# Reading a nanobody interface, one change at a time

The starting design is a nanobody of 118 residues that lays all three of its CDR loops against a mostly helical face of its target, the anti-anti-sigma regulatory factor of Thermaerobacter. Every structure and outcome here is a model's prediction, untested by experiment.

Target sequence: MDDVLQLPAGSGHRLLLNGDLDFERAERIAAALQRYAGGPVVLDLSRCQFIDSTGIGVLVDALRSYAARGIEVTAVRVRPAVFEVLEIVGAVDVFGRGLFEIVLDEGEDA

Starting nanobody: EVQLVESGGGLVQPGGSLRLSCAASGFTSRYFFYSWVRQAPGKGLEWIGRIFFFGKTDYNPSLKSLVTISRDNSKNTLYLQMNSLRAEDTATYYCARSRSPNGPFDYWGQGTTVTVSS

The two are predicted to dock like this:
Amino acid sequence: MDDVLQLPAGSGHRLLLNGDLDFERAERIAAALQRYAGGPVVLDLSRCQFIDSTGIGVLVDALRSYAARGIEVTAVRVRPAVFEVLEIVGAVDVFGRGLFEIVLDEGEDA
Amino acid sequence: EVQLVESGGGLVQPGGSLRLSCAASGFTSRYFFYSWVRQAPGKGLEWIGRIFFFGKTDYNPSLKSLVTISRDNSKNTLYLQMNSLRAEDTATYYCARSRSPNGPFDYWGQGTTVTVSS
């Protein structure tokens, strides 16, 4: 089962993380996010119930890498519990609240 | 392996200031949650405060006016600045780490001892 599903979305893609972003999955998810080289991207964490320090690192590094590579991130979709963690650690302030879309439903693959 | 090493402790006079350091090594993620904790002789542990990767801090209200926590992410090092030290600040000072904001501490340093005495 893939840890990241790449789904069409407009002129770009939605990268749906298939589970929690934690130390067990972090390396595989980081590699998959780094391989993306398409158009505008939605980072979809709607299936992610839990994020730890390693997972925060993967997300932050991916956002910074995409910015450096000129890949537009149009939204980061997160559940309320994950958003709260990102807010507590300061990531929401750093990347801008408007980037984050708070969702209640789990993401579906296409 | 994970290592947290505190330093900067020593003898200081009442009213003095001291800066403690905690050097963190042995792991790949830099986004752990770090706290400073102290233990006075014969007493329990007292949480001082914590710092998040992007610089936000959270302090024990009873100590907030006396301490400042900072970090240098390029050195993976945390600092505890203490001012207006009193005899009751005599303690062993530890840095401790957790994977989540409300999770348990999974690693502790060996501690550095601060003695405040005339």

Residues are numbered sequentially along each chain. In CDR1, R30 forms a salt bridge with the target's D61, Y31 rests on its S53, G57 and V60, and F33 meets its S53, I56 and V89. In CDR2, F52 covers target I88 and V89, F54 lies across target V60, V89, G90, A91 and V94, and K56 hydrogen-bonds to the backbone of target E87. From CDR3, R99 leans on target F23 and hydrogen-bonds to target T54 and the S53 backbone.

Each step alters the parent, meaning the best nanobody so far, and is judged against it.

## CDR1 and CDR2

What happens if we change R to S at position 30 and F to T at position 32? The result is a poorer predicted binder. In the parent, R30 pairs with target D61, while F32 only grazes target S53. The variant cannot be placed reliably on the target. Losing the salt bridge is a plausible cause, although the two changes are not separated.

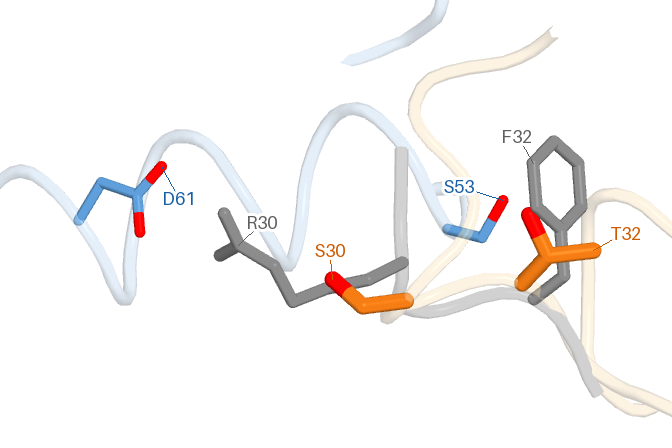
R to S at position 30 and F to T at position 32, with old side chains in gray, new ones in orange, and target S53 and D61 in blue. These views use one predicted model apiece and draw its polar contacts as dashes; the text goes by what most predictions agree on, which may be fewer bonds.

How about F to L at position 52? This is predicted to destabilize the complex. The ring of F52 lies on target I88 and V89, and with leucine no dependable arrangement emerges. Both side chains are hydrophobic, so size or shape probably matters here.

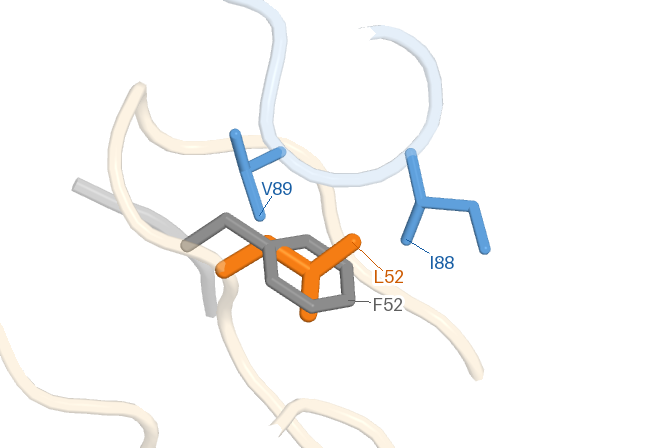
F to L at position 52, beside target I88 and V89.

What follows from Y to F at position 31 with G to S at position 103? Predicted binding is about the same, and the parent stays. F31 keeps the tyrosine's contacts with target S53, G57 and V60 and adds I56, suggesting that the hydroxyl contributes little in this setting. Neither residue at 103 has a lasting contact with the target.

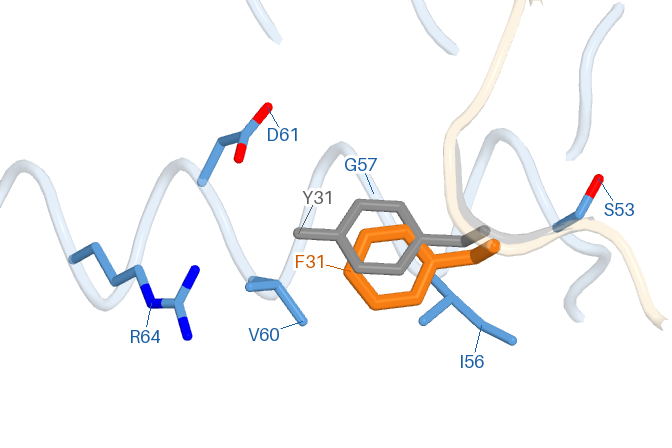
Y to F at position 31, among target S53, I56, G57 and V60.

And Y to M at position 34? It makes a poorer predicted binder. Y34 has no persistent contact with the target, yet the methionine variant's placement is uncertain. The contacts do not explain this; perhaps the tyrosine supports the nanobody's own loops.

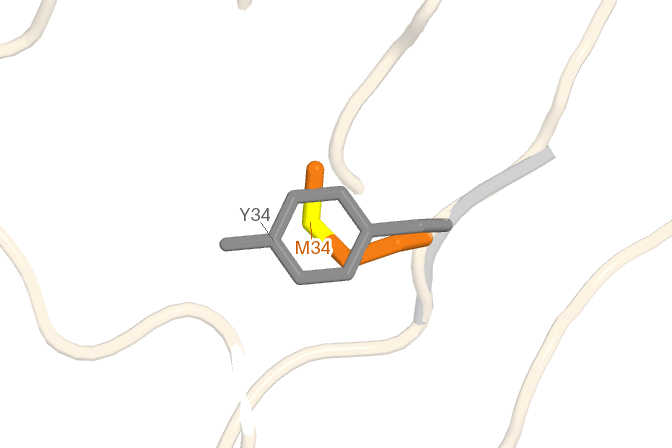
Y to M at position 34, with no target residue near enough to be drawn.

## CDR3 and CDR1

What does P to I at position 101 do? It is predicted to stabilize the complex, and this design becomes the parent. Proline only brushes target V85, whereas isoleucine settles against target I88. Nearby, the binder's R99 and S100 gain contacts with target D52 and F50, respectively. A branched hydrocarbon suits this hydrophobic helix surface, and removing proline may also let the loop adjust.

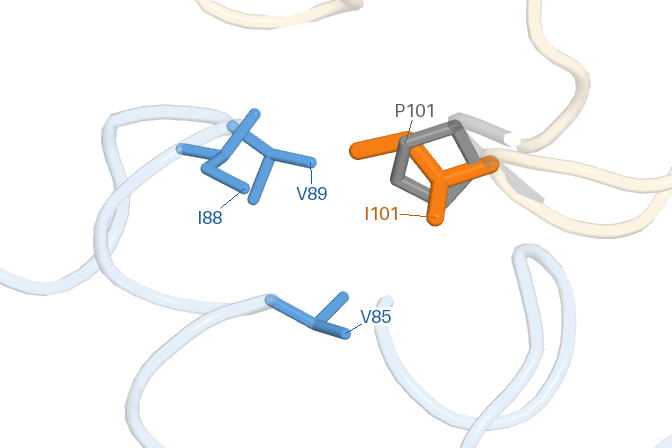
P to I at position 101, next to target V85, I88 and V89.

Suppose we change Y to K at position 31 and R to Q at position 99? We get a far poorer predicted binder. The parent's Y31 rests on target S53 and G57, while R99 lies against target F23 and D52 and hydrogen-bonds with S53. The variant has no trustworthy placement, so we cannot tell whether the new charge at 31, the shorter neutral chain at 99, or both are responsible.

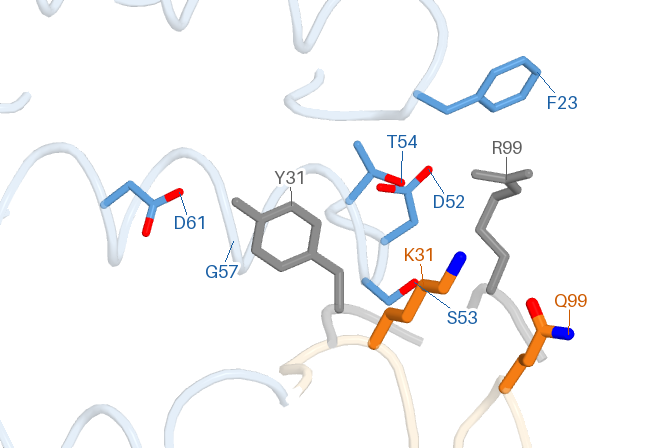
Y to K at position 31 and R to Q at position 99, with target F23, D52, S53 and G57.

Where do S to F at position 29 and N to R at position 102 lead? They give a better predicted binder, and both are carried forward. Position 29 stays out of steady contact, while R102, unlike the asparagine, just reaches target E84, a suitable partner for a positive charge. The binder's K56 gains target I88, and its R30 no longer sits near the like charge of target R64, although the recently gained contacts of R99 and S100 lapse. Better electrostatics may contribute, but neither change can be credited alone.

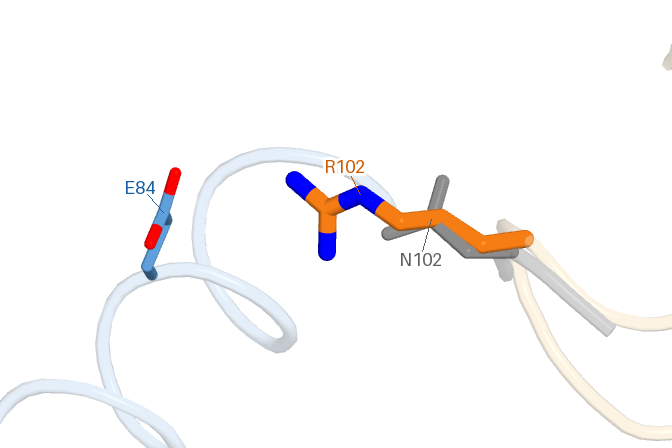
N to R at position 102, near target E84.

What about Y to T at position 31 with R to K at position 99? Together they are predicted to destabilize the complex. In this parent, Y31 lies on target T54 and G57 and hydrogen-bonds to S53, T54 and D61; threonine retains only the backbone bond to S53. K99 preserves the hydrogen bonds with target S53 but loses F23, and the binder's K56 loses target I88. Arginine's flat tip may suit an aromatic neighbor better than lysine's does.

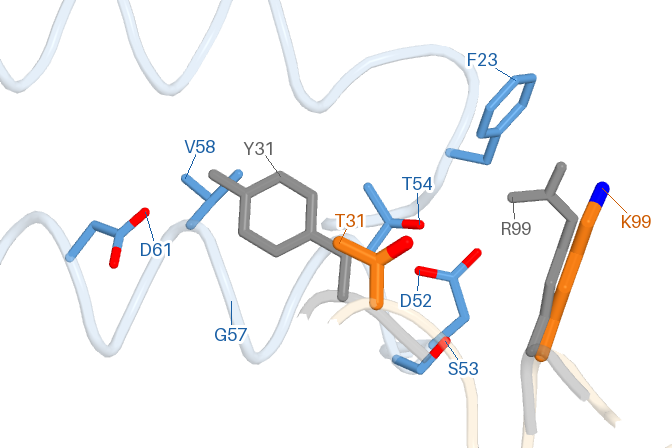
Y to T at position 31 and R to K at position 99, with target F23, S53, T54, G57 and D61.

How does Y to S at position 31 fare alone? Predicted stability is essentially unchanged, so the parent keeps its tyrosine. Like threonine, serine holds only the backbone bond to target S53. Since shedding the ring's contacts is tolerated here, suspicion for the previous result shifts toward K99, though it is not proven.

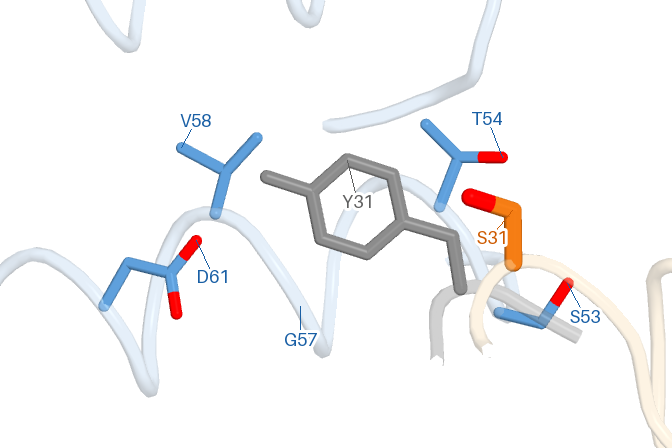
Y to S at position 31, facing target S53, T54, G57 and D61.

## CDR2 and the hydrophobic patch

What comes of Y to F at position 31 with F to I at position 53? The pair is predicted to stabilize the complex and joins the parent. F31 stays on target T54 and G57 but gives up the hydrogen bonds to T54 and D61. I53 keeps target I56 and releases target S53. Meanwhile, the binder's F54 gains target I56 and V89, and its K56 also gains V89. The smaller residue at 53 may let CDR2 seat more closely, though it is not tested alone.

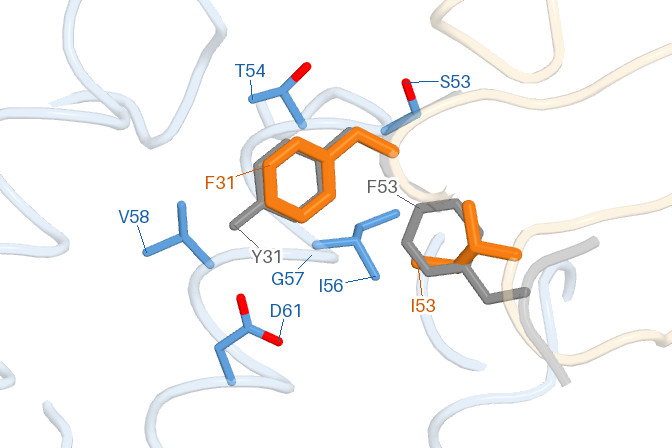
Y to F at position 31 and F to I at position 53, with target S53, T54, I56, G57 and D61.

And if we change F to N at position 52? Predicted stability falls sharply. The ring that covers target I88 and V89 gives way to a small polar amide, and the model finds no convincing fit. Those hydrocarbon side chains offer asparagine no hydrogen-bond partner, which likely makes it costly to bury.

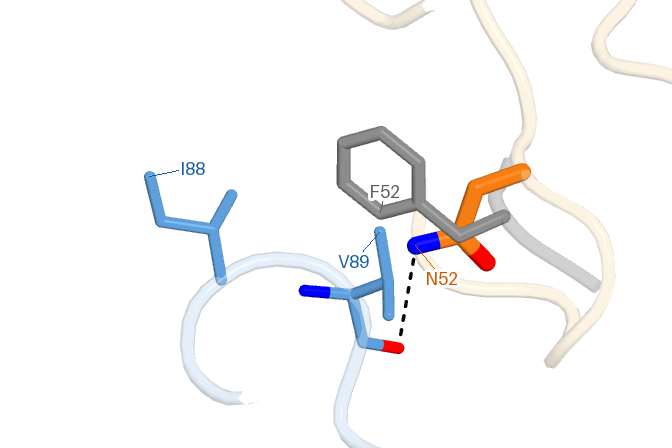
F to N at position 52, by target I88 and V89.

What should we expect from F to Y at position 54? It is neither a better nor a poorer predicted binder, and is not kept. F54 touches target I56, V60, V89, G90, A91, V94 and F95, while tyrosine retains only V60. The hydroxyl may displace the ring, but that broad coverage is apparently dispensable.

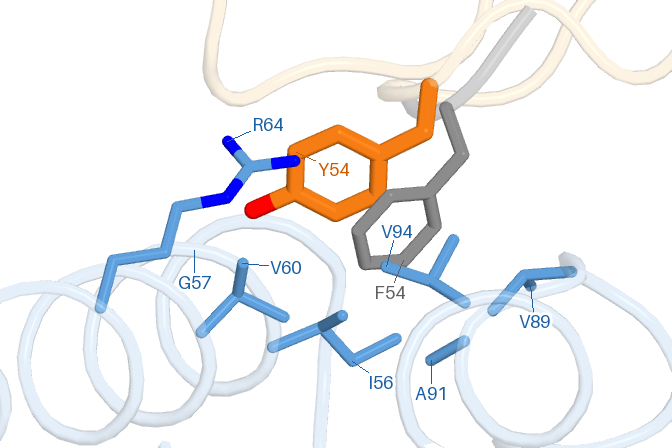
F to Y at position 54, with target I56, V60, V89, A91 and V94.

How do F to Y at position 31 and F to L at position 52 combine? Predicted binding stays roughly level, and the parent stands. L52 holds target V89 but loses I88, and neighboring CDR2 contacts with target I56, E87 and F95 lapse. In exchange, Y31 regains hydrogen bonds to target T54 and D61 and reaches V58, F32 settles on target T54, and R99 forms a salt bridge with target D52. Since leucine alone was harmful earlier, these gains may be masking its cost.

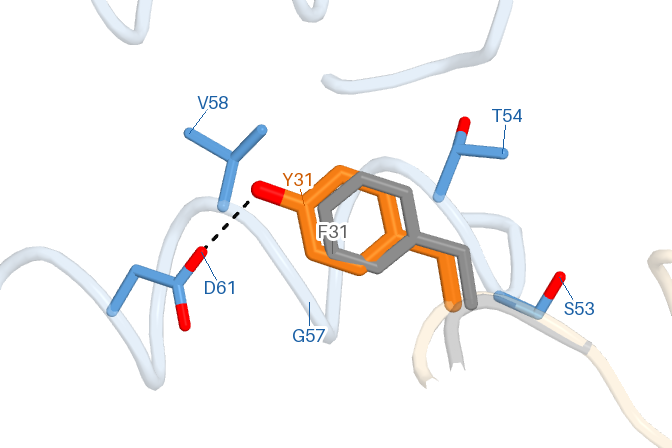
F to Y at position 31, alongside target T54, G57, V58 and D61.

What of F to V at position 52? It is predicted to destabilize the complex greatly. Valine reaches target V89 but not I88. The loss spreads along the loop, as F54 leaves target I56 and K56 leaves target I88 and V89. The ring seems to help seat its neighbors as well as itself.

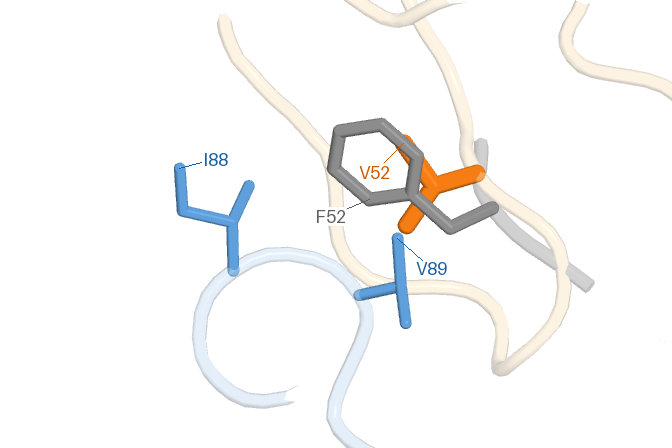
F to V at position 52, opposite target I88 and V89.

What if R to N at position 30 accompanies F to V at position 52? This too is a far poorer predicted binder. The same CDR2 contacts disappear, and the short, neutral N30 cannot replace the salt bridge to target D61. Valine alone is already so damaging that the cost at position 30 cannot be read from this step.

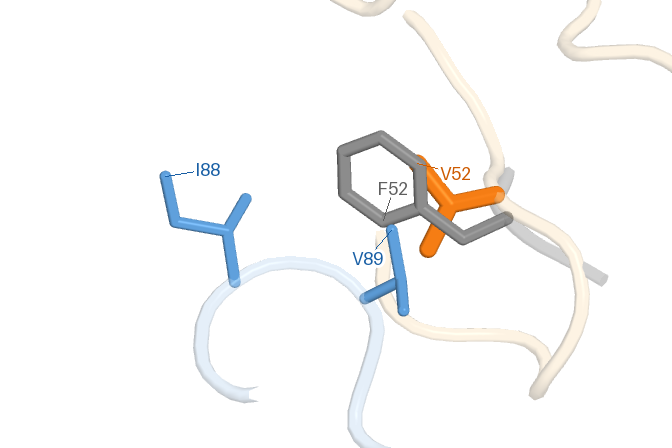
F to V at position 52, drawn with target I88 and V89.

## Across the three loops

What happens with F to Y at position 31, F to V at position 32, F to V at position 54 and S to G at position 98? The combination is a better predicted binder and becomes the parent. Y31 adds contact with target V58 and D61, including a hydrogen bond to D61 that phenylalanine's ring cannot offer. V54 covers a smaller area than the ring did, keeping target V60, G90 and V94. V32 and G98, much like their predecessors, only skim target S53.

Elsewhere, F33 gains target I56, K56 trades its bond to target E87 for contact with target G90, and R102 forms a salt bridge with target E84. Trimming bulk may let the loops fit better together, but the credit belongs to the set.

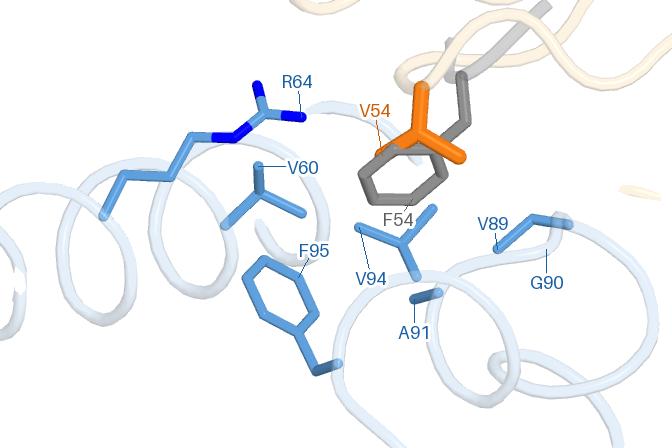
F to V at position 54, with target V60, V89, G90, A91, V94 and F95.

How about R to S at position 30, F to H at position 52, S to Y at position 100 and R to K at position 102? The complex is predicted to be strongly destabilized. Y100 finds a new contact with target D52, and K102 keeps the salt bridge to target E84. However, S30 loses target D61, and the smaller, more polar ring of H52 holds target V89 without I88. Earlier steps make position 52 the leading suspect.

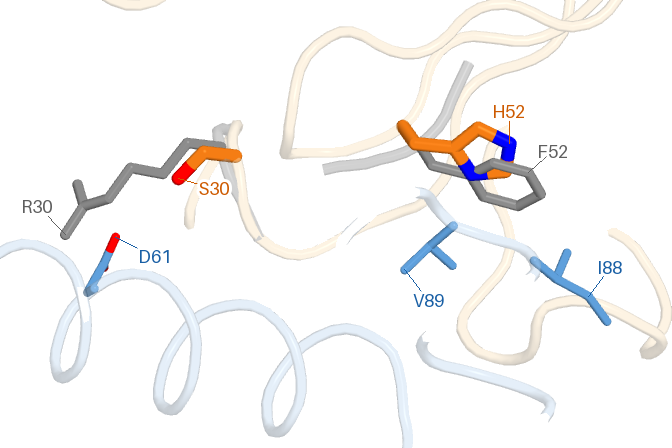
F to H at position 52 and R to S at position 30, with target D61, I88 and V89.

What do F to L at position 52 and I to F at position 53 produce? They yield a much poorer predicted binder. In the parent, F52 covers target I88 and V89 and I53 meets target I56; the variant cannot be positioned with any certainty. A ring next door apparently does not substitute for the one at 52, and it may crowd the loop.

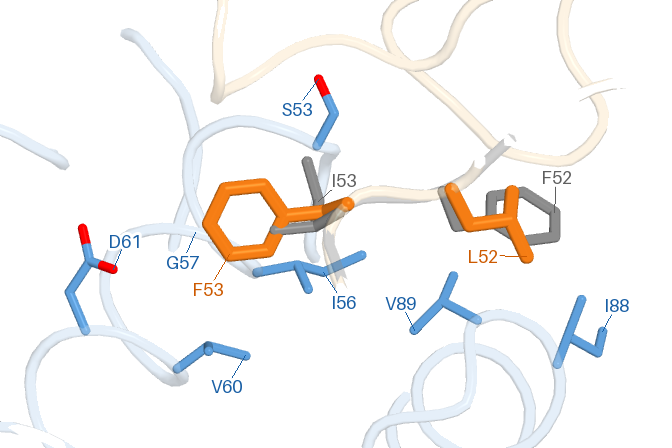
I to F at position 53 and F to L at position 52, with target S53, I56, I88 and V89.

And Y to F at position 31 with V to F at position 54? These are predicted to destabilize the complex severely. F31 still touches target D61 but loses the hydrogen bond. F54 adds target V89 and A91, and S100 reaches target F50, yet F33 loses target I56 and K56 loses target G90. Both phenylalanines belonged to an earlier parent, so their cost probably depends on the surrounding residues; the contacts do not fully explain its size.

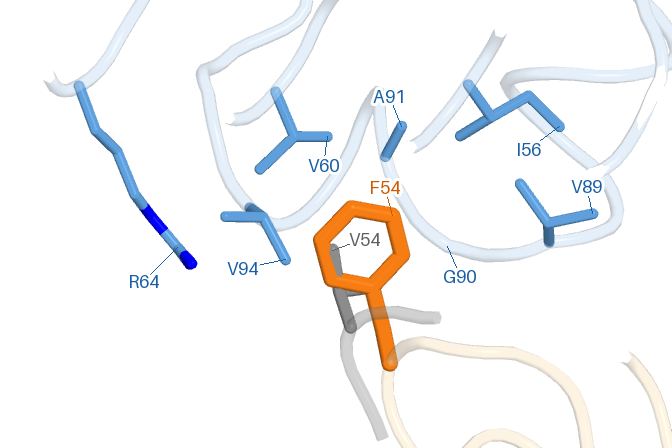
V to F at position 54, among target V60, V89, G90, A91 and V94.

## The whole interface

The best design is the parent formed when Y31, V32, V54 and G98 arrive together, and it also carries F29, I53, I101 and R102. It is a far better predicted binder than the start, with a confidently modelled interface.

Its sequence: EVQLVESGGGLVQPGGSLRLSCAASGFTFRYVFYSWVRQAPGKGLEWIGRIFIVGKTDYNPSLKSLVTISRDNSKNTLYLQMNSLRAEDTATYYCARGRSIRGPFDYWGQGTTVTVSS

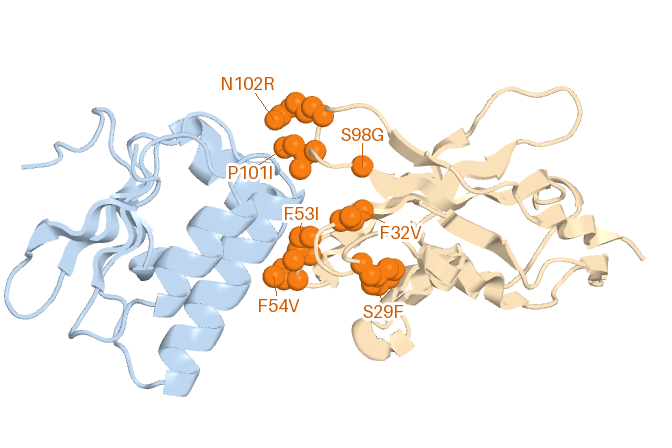
The whole final complex, with the target in pale blue, the binder in pale orange, and side chains that differ from the start as orange spheres.

So what does this target want? Most clearly, the predictions favor phenylalanine at binder position 52, over target I88 and V89. Smaller or more polar replacements are best avoided: only leucine breaks even, and only alongside a change to tyrosine at 31. Around this ring, the favored design places hydrophobic side chains, with F33 and I53 on target I56, V54 on target V60, G90 and V94, and I101 on target V85 and I88. Of the changes retained, only I101 is shown to help by itself.

At the polar edges, the predictions favor R30 opposite target D61, R102 opposite target E84, and R99 against target F23 with hydrogen bonds to target S53 and T54. Every step that replaces R30 or R99 fares worse, though always in company with other changes. Y31 offers a hydrogen bond to target D61, but its value appears to depend on context. The predictions also argue for keeping Y34, despite its lack of steady contact, and against adding bulk at binder positions 53 and 54 merely to touch more of the target.